User: The target is a type IV restriction endonuclease Mrr domain-containing protein from Gammaproteobacteria.

Target sequence: MVLVEVKKTPAKTGLNTVEDFQEKVEAYRRLFPEKTILPAVLSLGGFTKEAKPFCDAQGIAIAEQIEHY

Starting antibody Fv, numbered sequentially along each chain: VH: EVKLDETGGGLVQPGRPMKLSCVASGFELKNYLMNWVRQSPEKGLEWVAQILSLSFGAETYYSDSVKGRFTISRDDSKSSVYLQMNNLRVEDMGIYYCTGGRGEHDYWGQGTSVTVSS VL: DVVMTQTPLSLPVSLGDQASISCRSSQSDSSSNGNYFLRWYLQKPGQSPKVLIYKASNRFSGVPDRFSGSGSGTDFTLKISRVEAEDLGVYFCSQMHNAEITFGGGTKLEIK

The two are predicted to dock like this:
């Protein structure tokens, strides 16, 4: 199961945004404990210096631009 | 079994350099951000430096007390994290732990002792 | 800068007693619930710290249920309902602000 948050604005994604996303991930894990959750945040504007380490520590995948493949 | 083994500590004179190593086993180090944390009787536990995982660009962060003097690095092909300490001061003395985690995992090594004395 | 203050500095107990340790931060936890980054550690003599509690109240795997944590914002508490010999040592809280980790000064739990 993949949970994705997409931020299309040029502003950097900050700590509050990724914390709120992680709370949603944890809520989903409590509801569906047998599912493997793969969280990701896609931010066109990138991430602040506080948000990036938070995502790394939580196992949230990040991308700073959306590419077609 | 997860294990973090710190080495490289010892006695050093003020102003001299020292390099610490941390070898990881039992998990894929490349997926983890890692920290150095030191402990002294005078100051207790102090965070020193952090390095992000490779997929996060291995970006580095430092406490104000060590900026410009210490460098954290990683070599994931050797399952290792390093701390290069330059211009050591008496205030840097203590036990240095390699630590890291992901999600609800939290790993600490046993520490390596650094004594800074003239 | 952030200061984490633990009280008491030393807590003498008899085995079987309840123990209560306080941690106060000079700056509120920045998480939505005010507790996401608050952790408790136990360091036994001659050992490295071992994590007990994360998110202020969640026990790590293998941590006995006699350990309970609570609090949010700036004030946090760790309680041990019935102290056992293996619980003796120094307890630390920690919190993260602005990508920096700060530790409390420690509380030594020891026999009267």
């Amino acid at each position: 199961m993949v949970l994705v948050e997409v931020k299309k604005t040029p502003a950097k994604t900050g700590l509050n945004t990724v914390e709120d996303f992680q709370e949603k991930v944890e809520a989903y894990r409590r509801l569906f404990p047998e599912k493997t959750i793969l969280p990701a945040v896609l931010s066109l504007g990138g991430f602040t210096k506080e948000a990036k380490p938070f995502c790394d520590a939580q196992g949230i995948a990040i991308a700073e631009q959306i590419e077609h493949y | 079994e997860v294990k973090l083994d710190e080495t490289g500590g010892g006695l050093v004179q003020p102003g001299r350099p020292m390099k610490l190593s941390c070898v990881a086993s039992g998990f894929e180090l490349k997926n983890y951000l890692m920290n150095w944390v030191r402990q002294s009787p005078e100051k207790g536990l102090e965070w020193v430096a952090q390095i992000l995982s490779l997929s996060f660009g291995a970006e580095t962060y430092y406490s104000d007390s060590v900026k410009g003097r210490f460098t954290i690095s990683r070599d994931d092909s050797k399952s290792s994290v390093y701390l290069q300490m330059n211009n050591l001061r008496v205030e840097d003395m203590g036990i240095y732990y390699c630590t890291g985690g992901r999600g609800e995992h939290d790993y600490w090594g046993q520490g390596t002792s650094v004594t800074v004395s003239s | 800068d952030v200061v984490m203050t633990q009280t008491p500095l030393s807590l003498p107990v008899s085995l079987g007693d309840q123990a209560s340790i306080s941690c106060r931060s000079s700056q509120s936890d920045s998480s939505s619930n005010g507790n996401y980054f608050l952790r408790w550690y136990l360091q036994k003599p001659g050992q490295s710290p071992k994590v007990l509690i994360y998110k202020a109240s969640n026990r790590f795997s293998g941590v006995p249920d006699r350990f309970s944590g609570s609090g949010s914002g700036t004030d946090f508490t760790l309680k041990i309902s019935r102290v056992e010999a293996e619980d003796l040592g120094v307890y630390f809280c920690s919190q993260m602000h602005n990508a920096e980790i700060t530790f409390g000064g420690g509380t030594k739990l020891e026999i009267k």

All structures and effects here are computed, not measured, and come from comparing predicted interfaces.

The first trial is VH R102S/VL F37Y. VH Arg102 rests against target Gly59, and VL Phe37 against target Phe54. What happens?

Model: Predicted binding is reduced, so the starting design remains the current lead. VL Tyr37 keeps the Phe54 contact and adds a hydrogen bond to its backbone, but VH Ser102 only grazes the target. Losing arginine's reach may be the cost, though neither substitution is tested alone.

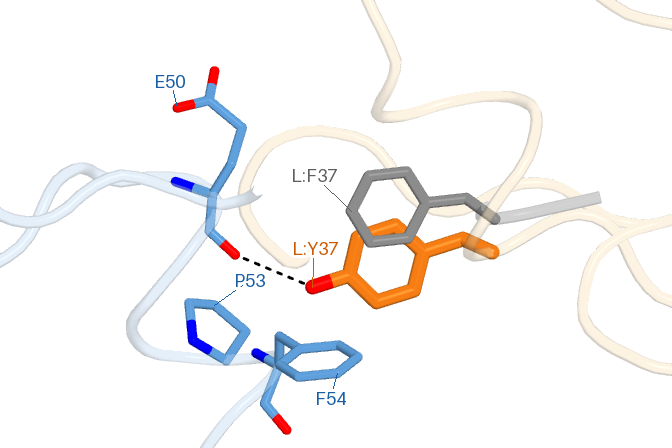
VL F37Y near target Pro53 and Phe54, with the old binder laid onto the new pose (old side chain gray, new orange, target residues blue). Only one of the repeated predictions is pictured each time, with dashes for its possible hydrogen bonds; a bond that most other predictions lack is treated as absent in the text.

User: What about VH S53R/VL A99I? VH Ser53 hydrogen-bonds to target Asp56 through both backbone and side chain, while VL Ala99 brushes target Lys49 and Glu50.

Model: The pair is predicted to be strongly deleterious. The model cannot place this variant reliably. Arginine may be too long to replace serine's close hydrogen bonding, but the isoleucine could also be responsible.

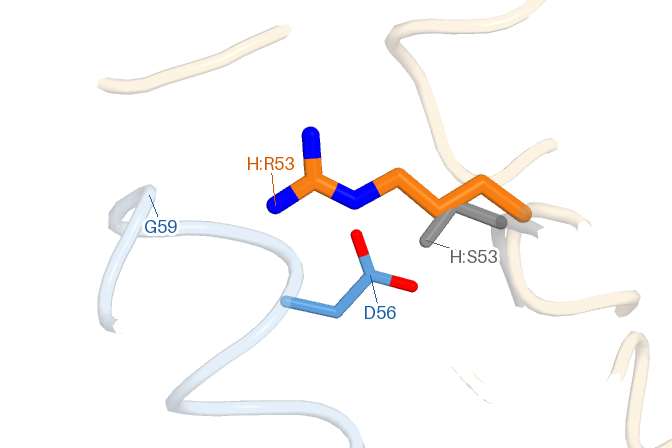
VH S53R with target Asp56 and Gly59.

User: Next is VH K30S/F56T. Lys30 has no consistent target contact, and Phe56 lies against target Lys52, Cys55, Asp56 and Ile62.

Model: This variant is less likely to bind, by the model. VH Ser30 makes no lasting contact either. VH Thr56 hydrogen-bonds to Asp56 and touches Ile62 but gives up Lys52 and Cys55, and the salt bridge from VL Lys55 to target Glu26 disappears. Either loss could contribute.

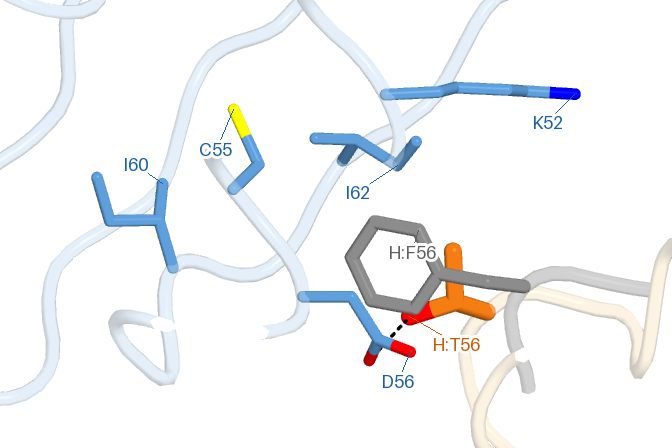
VH F56T with target Lys52, Cys55, Asp56 and Ile62.

User: And VH F56N alone, replacing that same ring with an amide?

Model: It is expected to reduce affinity. No dependable binding geometry emerges, which suggests that the ring helps hold this design in place.

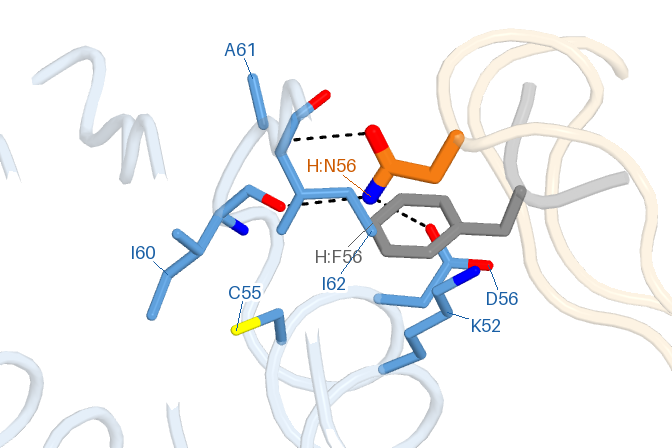
VH F56N with target Lys52, Asp56, Ile60 and Ile62.

User: How does VH F56T fare by itself?

Model: It is predicted to destabilize the complex, even without K30S. VH Thr56 again hydrogen-bonds to target Asp56 and touches Ile62, which apparently does not make up for the ring's broader contact.

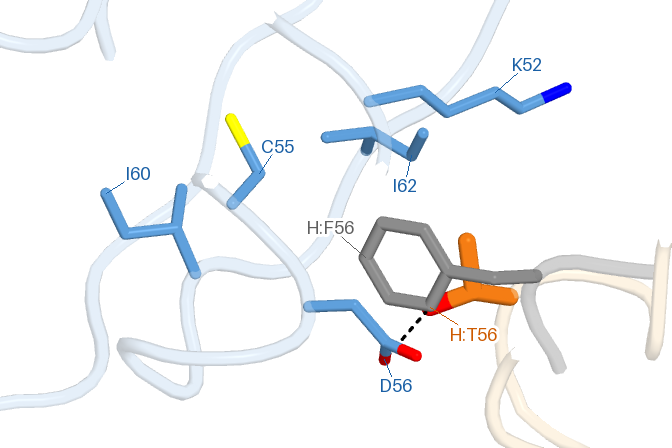
VH F56T with target Cys55, Asp56, Ile60 and Ile62.

User: Then VH L52I/S53M? Leu52 sits against target Lys52 and Pro53, next to Ser53 and its bonds to target Asp56.

Model: Predicted binding is greatly reduced. The placement is uncertain, so the explanation is tentative: methionine lacks serine's hydroxyl, and isoleucine's branching near the backbone may fit less well than leucine.

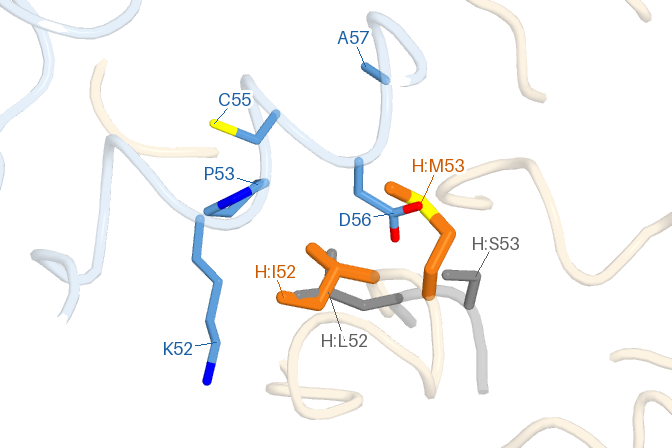
VH L52I/S53M laid onto the earlier design's pose, with target Lys52, Pro53 and Asp56.

User: VH L33F/L52F puts rings in place of two leucines. Leu33 contacts target Asp56 and Ala57, and Leu52 contacts target Lys52 and Pro53. What is the effect?

Model: It is predicted to be deleterious, and the starting design is still the current lead. The model settles on no reliable arrangement. One or both rings may be too bulky against this target helix.

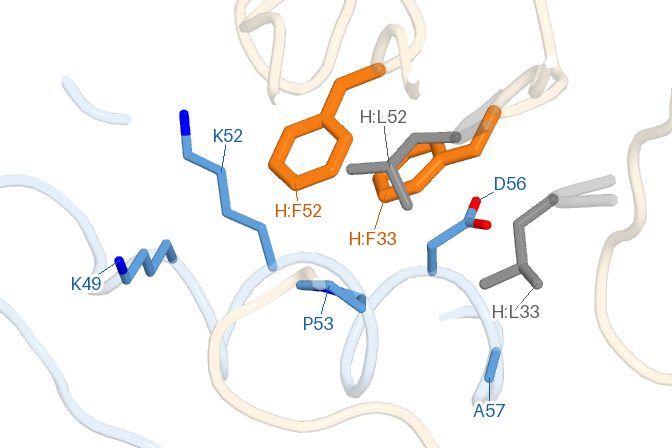
VH L33F/L52F with target Lys52, Pro53, Asp56 and Ala57.

User: Now VH G101L/G103R with VL S32K. VH Gly101 has no regular contact, VH Gly103 shares a backbone-to-backbone hydrogen bond with target Ala57, and VL Ser32 skims target Glu19 and Asp20.

Model: The combination is expected to enhance affinity and becomes the current lead. VH Leu101 reaches Ala57. VH Arg103 keeps the backbone bond and adds contact with target Gln58, though it lies near the like-charged target Arg29. The backbone of VL Lys32 hydrogen-bonds to Glu19, placing a positive residue by an acidic patch. Added packing and charge complementarity may both help, but their shares cannot be separated.

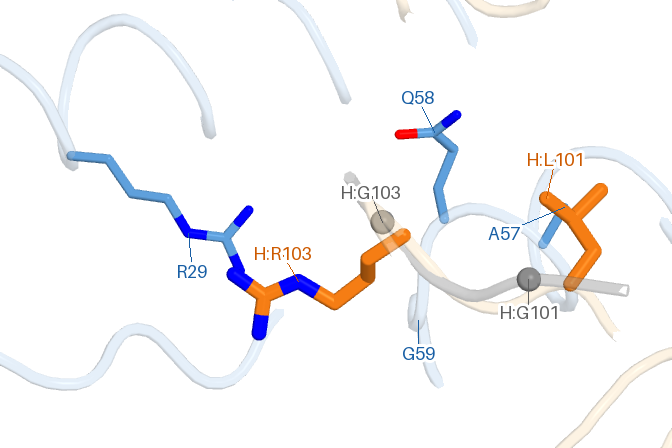
VH G103R and G101L with target Arg29, Ala57 and Gln58.

User: What does VH F56N do in this background? Phe56 still touches target Lys52, Cys55, Asp56 and Ile62.

Model: This time predicted binding is improved, and the substitution joins the current lead. VH Asn56 hydrogen-bonds to Asp56 and to the backbone of target Ile60 and Ile62, while staying in contact with Asp56 and Ile62. An amide can both donate and accept hydrogen bonds, which suits exposed backbone. Perhaps the three preceding substitutions steady the complex enough for these bonds to form.

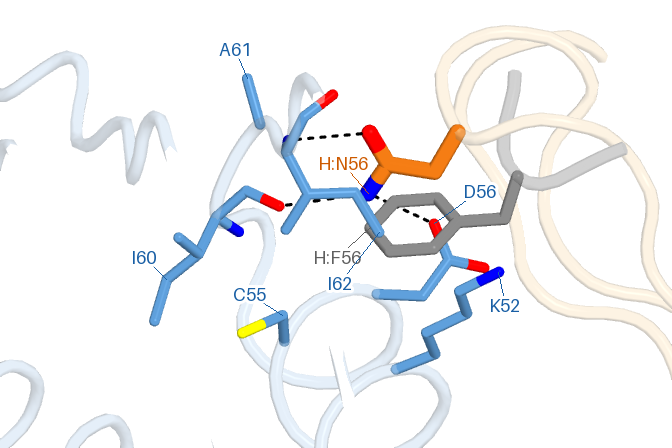
VH F56N with target Asp56, Ile60, Ala61 and Ile62.

User: How about VL N33F/A99L? Asn33 touches target Leu15 and its backbone hydrogen-bonds to target Glu19. Ala99 now rests on target Pro53.

Model: The model makes this variant much less likely to bind. VL Phe33 loses both interactions and lies against target Glu19, Asp20 and Glu23. VL Leu99 touches target Lys49 and Pro53, and VL Tyr36 gains a hydrogen bond to Glu23. A hydrophobic ring among carboxylates is a plausible penalty, although the leucine may share the blame.

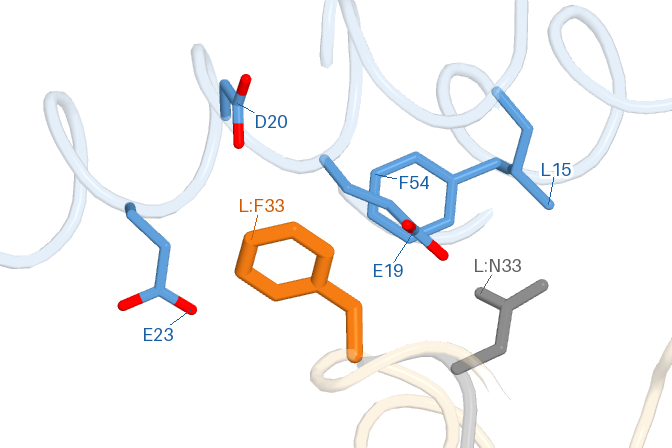
VL N33F with target Leu15, Glu19, Asp20 and Glu23.

User: And VL N33Q/Y36N? This changes Asn33 again, along with Tyr36, which contacts target Gln22 and Phe54.

Model: The pair is predicted to be neutral and is not kept. VL Gln33 touches target Leu15 and Phe54 but loses the Glu19 bond, and VL Asn36 makes only slight contact. Meanwhile VH Tyr61 gains contact with target Lys49 and a hydrogen bond to its backbone. Gains and losses may cancel.

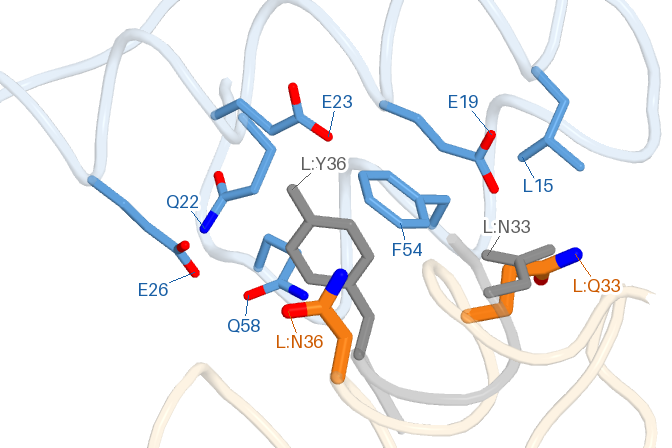
VL Y36N and N33Q with target Leu15, Glu19, Gln22 and Phe54.

User: VH R102K changes the arginine lying against target Gly59. Does that matter?

Model: Predicted binding is essentially unchanged, so arginine stays. VH Lys102 keeps the Gly59 contact, and VH Tyr61 again picks up target Lys49. Either long, basic side chain seems to serve.

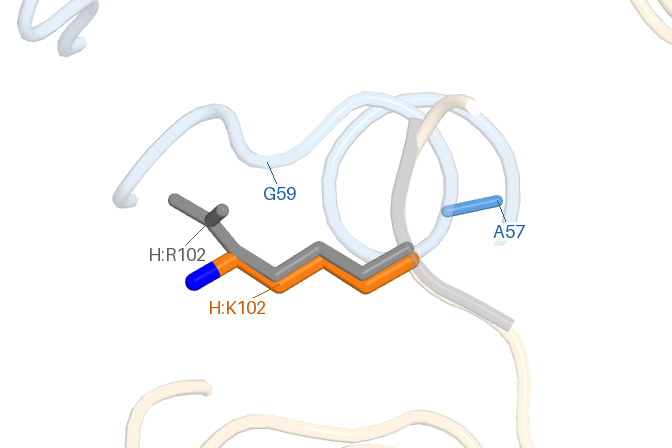
VH R102K with target Ala57 and Gly59.

User: What of VH R103W? Arg103 bonds to the backbone of target Ala57, touches target Gln58 and sits near target Arg29.

Model: It is predicted to destabilize the complex severely. VH Trp103 keeps the backbone bond and the Gln58 contact, lies against Arg29 and removes the like-charge pairing, so the contacts do not explain the loss. A large, rigid ring may simply suit this polar spot poorly.

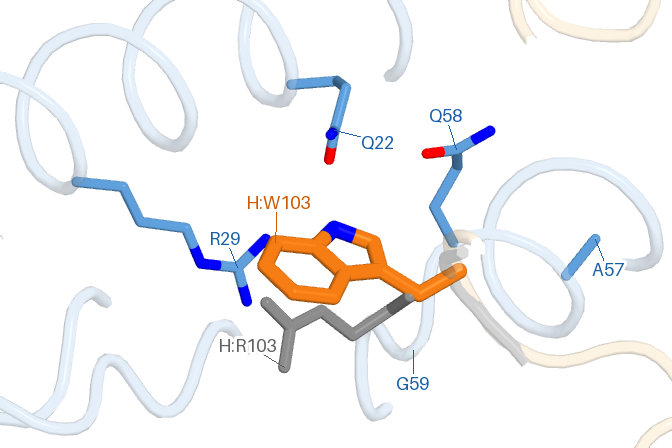
VH R103W with target Arg29, Ala57 and Gln58.

User: Next, VH L33I/L52N with VL A99I. VH Leu33 contacts target Asp56 and Ala57, VH Leu52 contacts target Lys52, Pro53 and Asp56, and VL Ala99 contacts Pro53.

Model: These are expected to reduce affinity sharply. The model offers no trustworthy placement. All three positions face the same target helix, so disrupted nonpolar packing is a reasonable guess, with no single substitution identifiable as the cause.

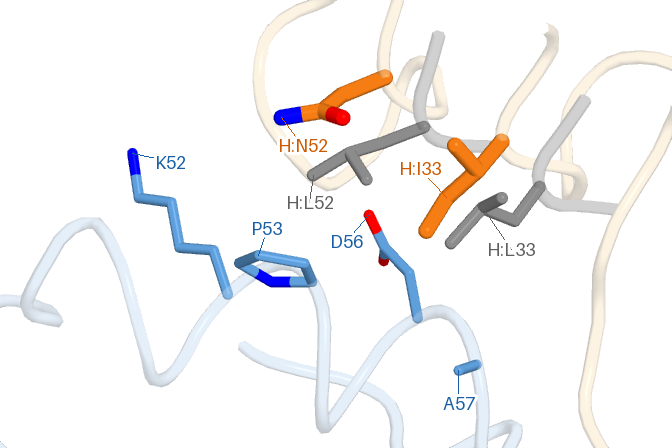
VH L33I/L52N with target Lys52, Pro53, Asp56 and Ala57.

User: And VH S53T, at the serine that hydrogen-bonds to target Asp56?

Model: The predicted effect is neutral, and serine is retained. VH Thr53 preserves the backbone and side-chain bonds and adds some packing against Asp56. Elsewhere, VL Tyr36 gains a hydrogen bond to target Glu23, and VL Lys32 loses packing against target Glu19. Keeping a small hydroxyl side chain probably explains the tolerance.

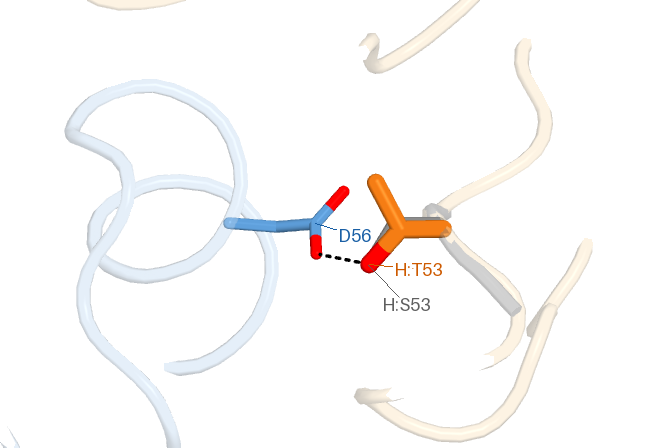
VH S53T with target Asp56.

User: What about VL N33S/N98G? Asn33 has its target Leu15 contact and backbone bond to target Glu19, and Asn98 lies against target Glu50.

Model: The pair is predicted to be beneficial and becomes the current lead. VL Ser33 gives up Leu15 but hydrogen-bonds to Glu19 through its side chain as well as its backbone. VL Gly98 only skims the target, and VL Ala99 loses its contact with target Pro53. The extra bond may account for the gain, though glycine could also help by relaxing its loop.

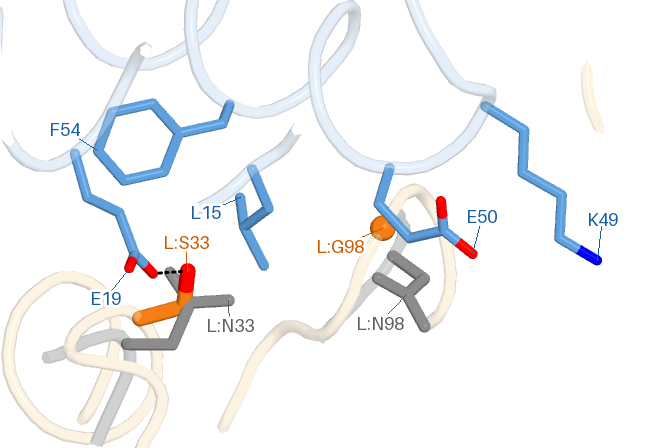
VL N33S/N98G with target Leu15, Glu19, Lys49 and Glu50.

User: Which design is best overall, and what does this target want from a binder?

Model: The best carries VH F56N/G101L/G103R and VL S32K/N33S/N98G. Its interface is confidently modelled, and its predicted binding is greatly improved over the start.

Final sequence: VH: EVKLDETGGGLVQPGRPMKLSCVASGFELKNYLMNWVRQSPEKGLEWVAQILSLSNGAETYYSDSVKGRFTISRDDSKSSVYLQMNNLRVEDMGIYYCTGLRREHDYWGQGTSVTVSS VL: DVVMTQTPLSLPVSLGDQASISCRSSQSDSSKSGNYFLRWYLQKPGQSPKVLIYKASNRFSGVPDRFSGSGSGTDFTLKISRVEAEDLGVYFCSQMHGAEITFGGGTKLEIK

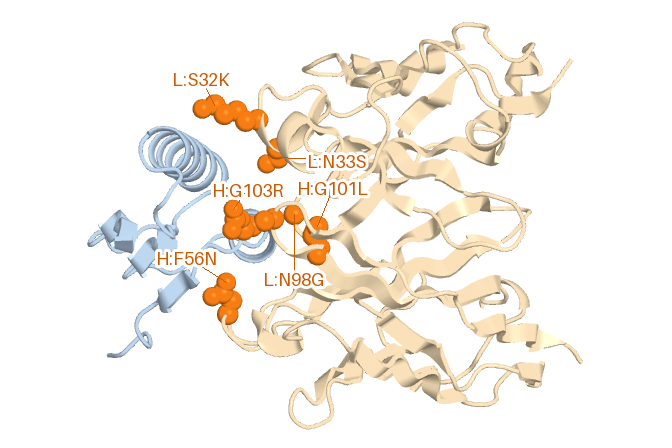
The whole final complex, with the target pale blue, the binder pale orange and side chains that differ from the start as orange spheres.

The predictions favor nonpolar packing along the target helix from Lys52 to Gln58, supplied by leucines at VH 33, 52 and 101, together with VH Tyr61, VL Phe37 and VL Met96. Around target Asp56 they favor compact hydrogen-bonding residues: serine or threonine at VH 53, and asparagine at VH 56. That asparagine is preferred only after the CDR-H3 and CDR-L1 substitutions, while phenylalanine does better in the starting background. Arginine or lysine suits VH 102, and arginine at VH 103 touches target Gln58 while keeping the backbone bond to target Ala57.

The target's acidic helix pairs with small polar and basic residues. In the final model, VL Ser31 and Ser33 hydrogen-bond to target Glu19, VL Lys32 forms salt bridges with target Asp20 and Glu23, and VL Lys55 pairs with target Glu26. On the other helix, target Lys52 is matched by VH Glu59.

The clearest thing to avoid is tryptophan at VH 103. The predictions also disfavor long side chains at VH 53, serine at VH 102, replacing the leucines at VH 33 and 52, a ring at VL 33 and larger hydrophobic residues at VL 99, though each of these appears only alongside other substitutions.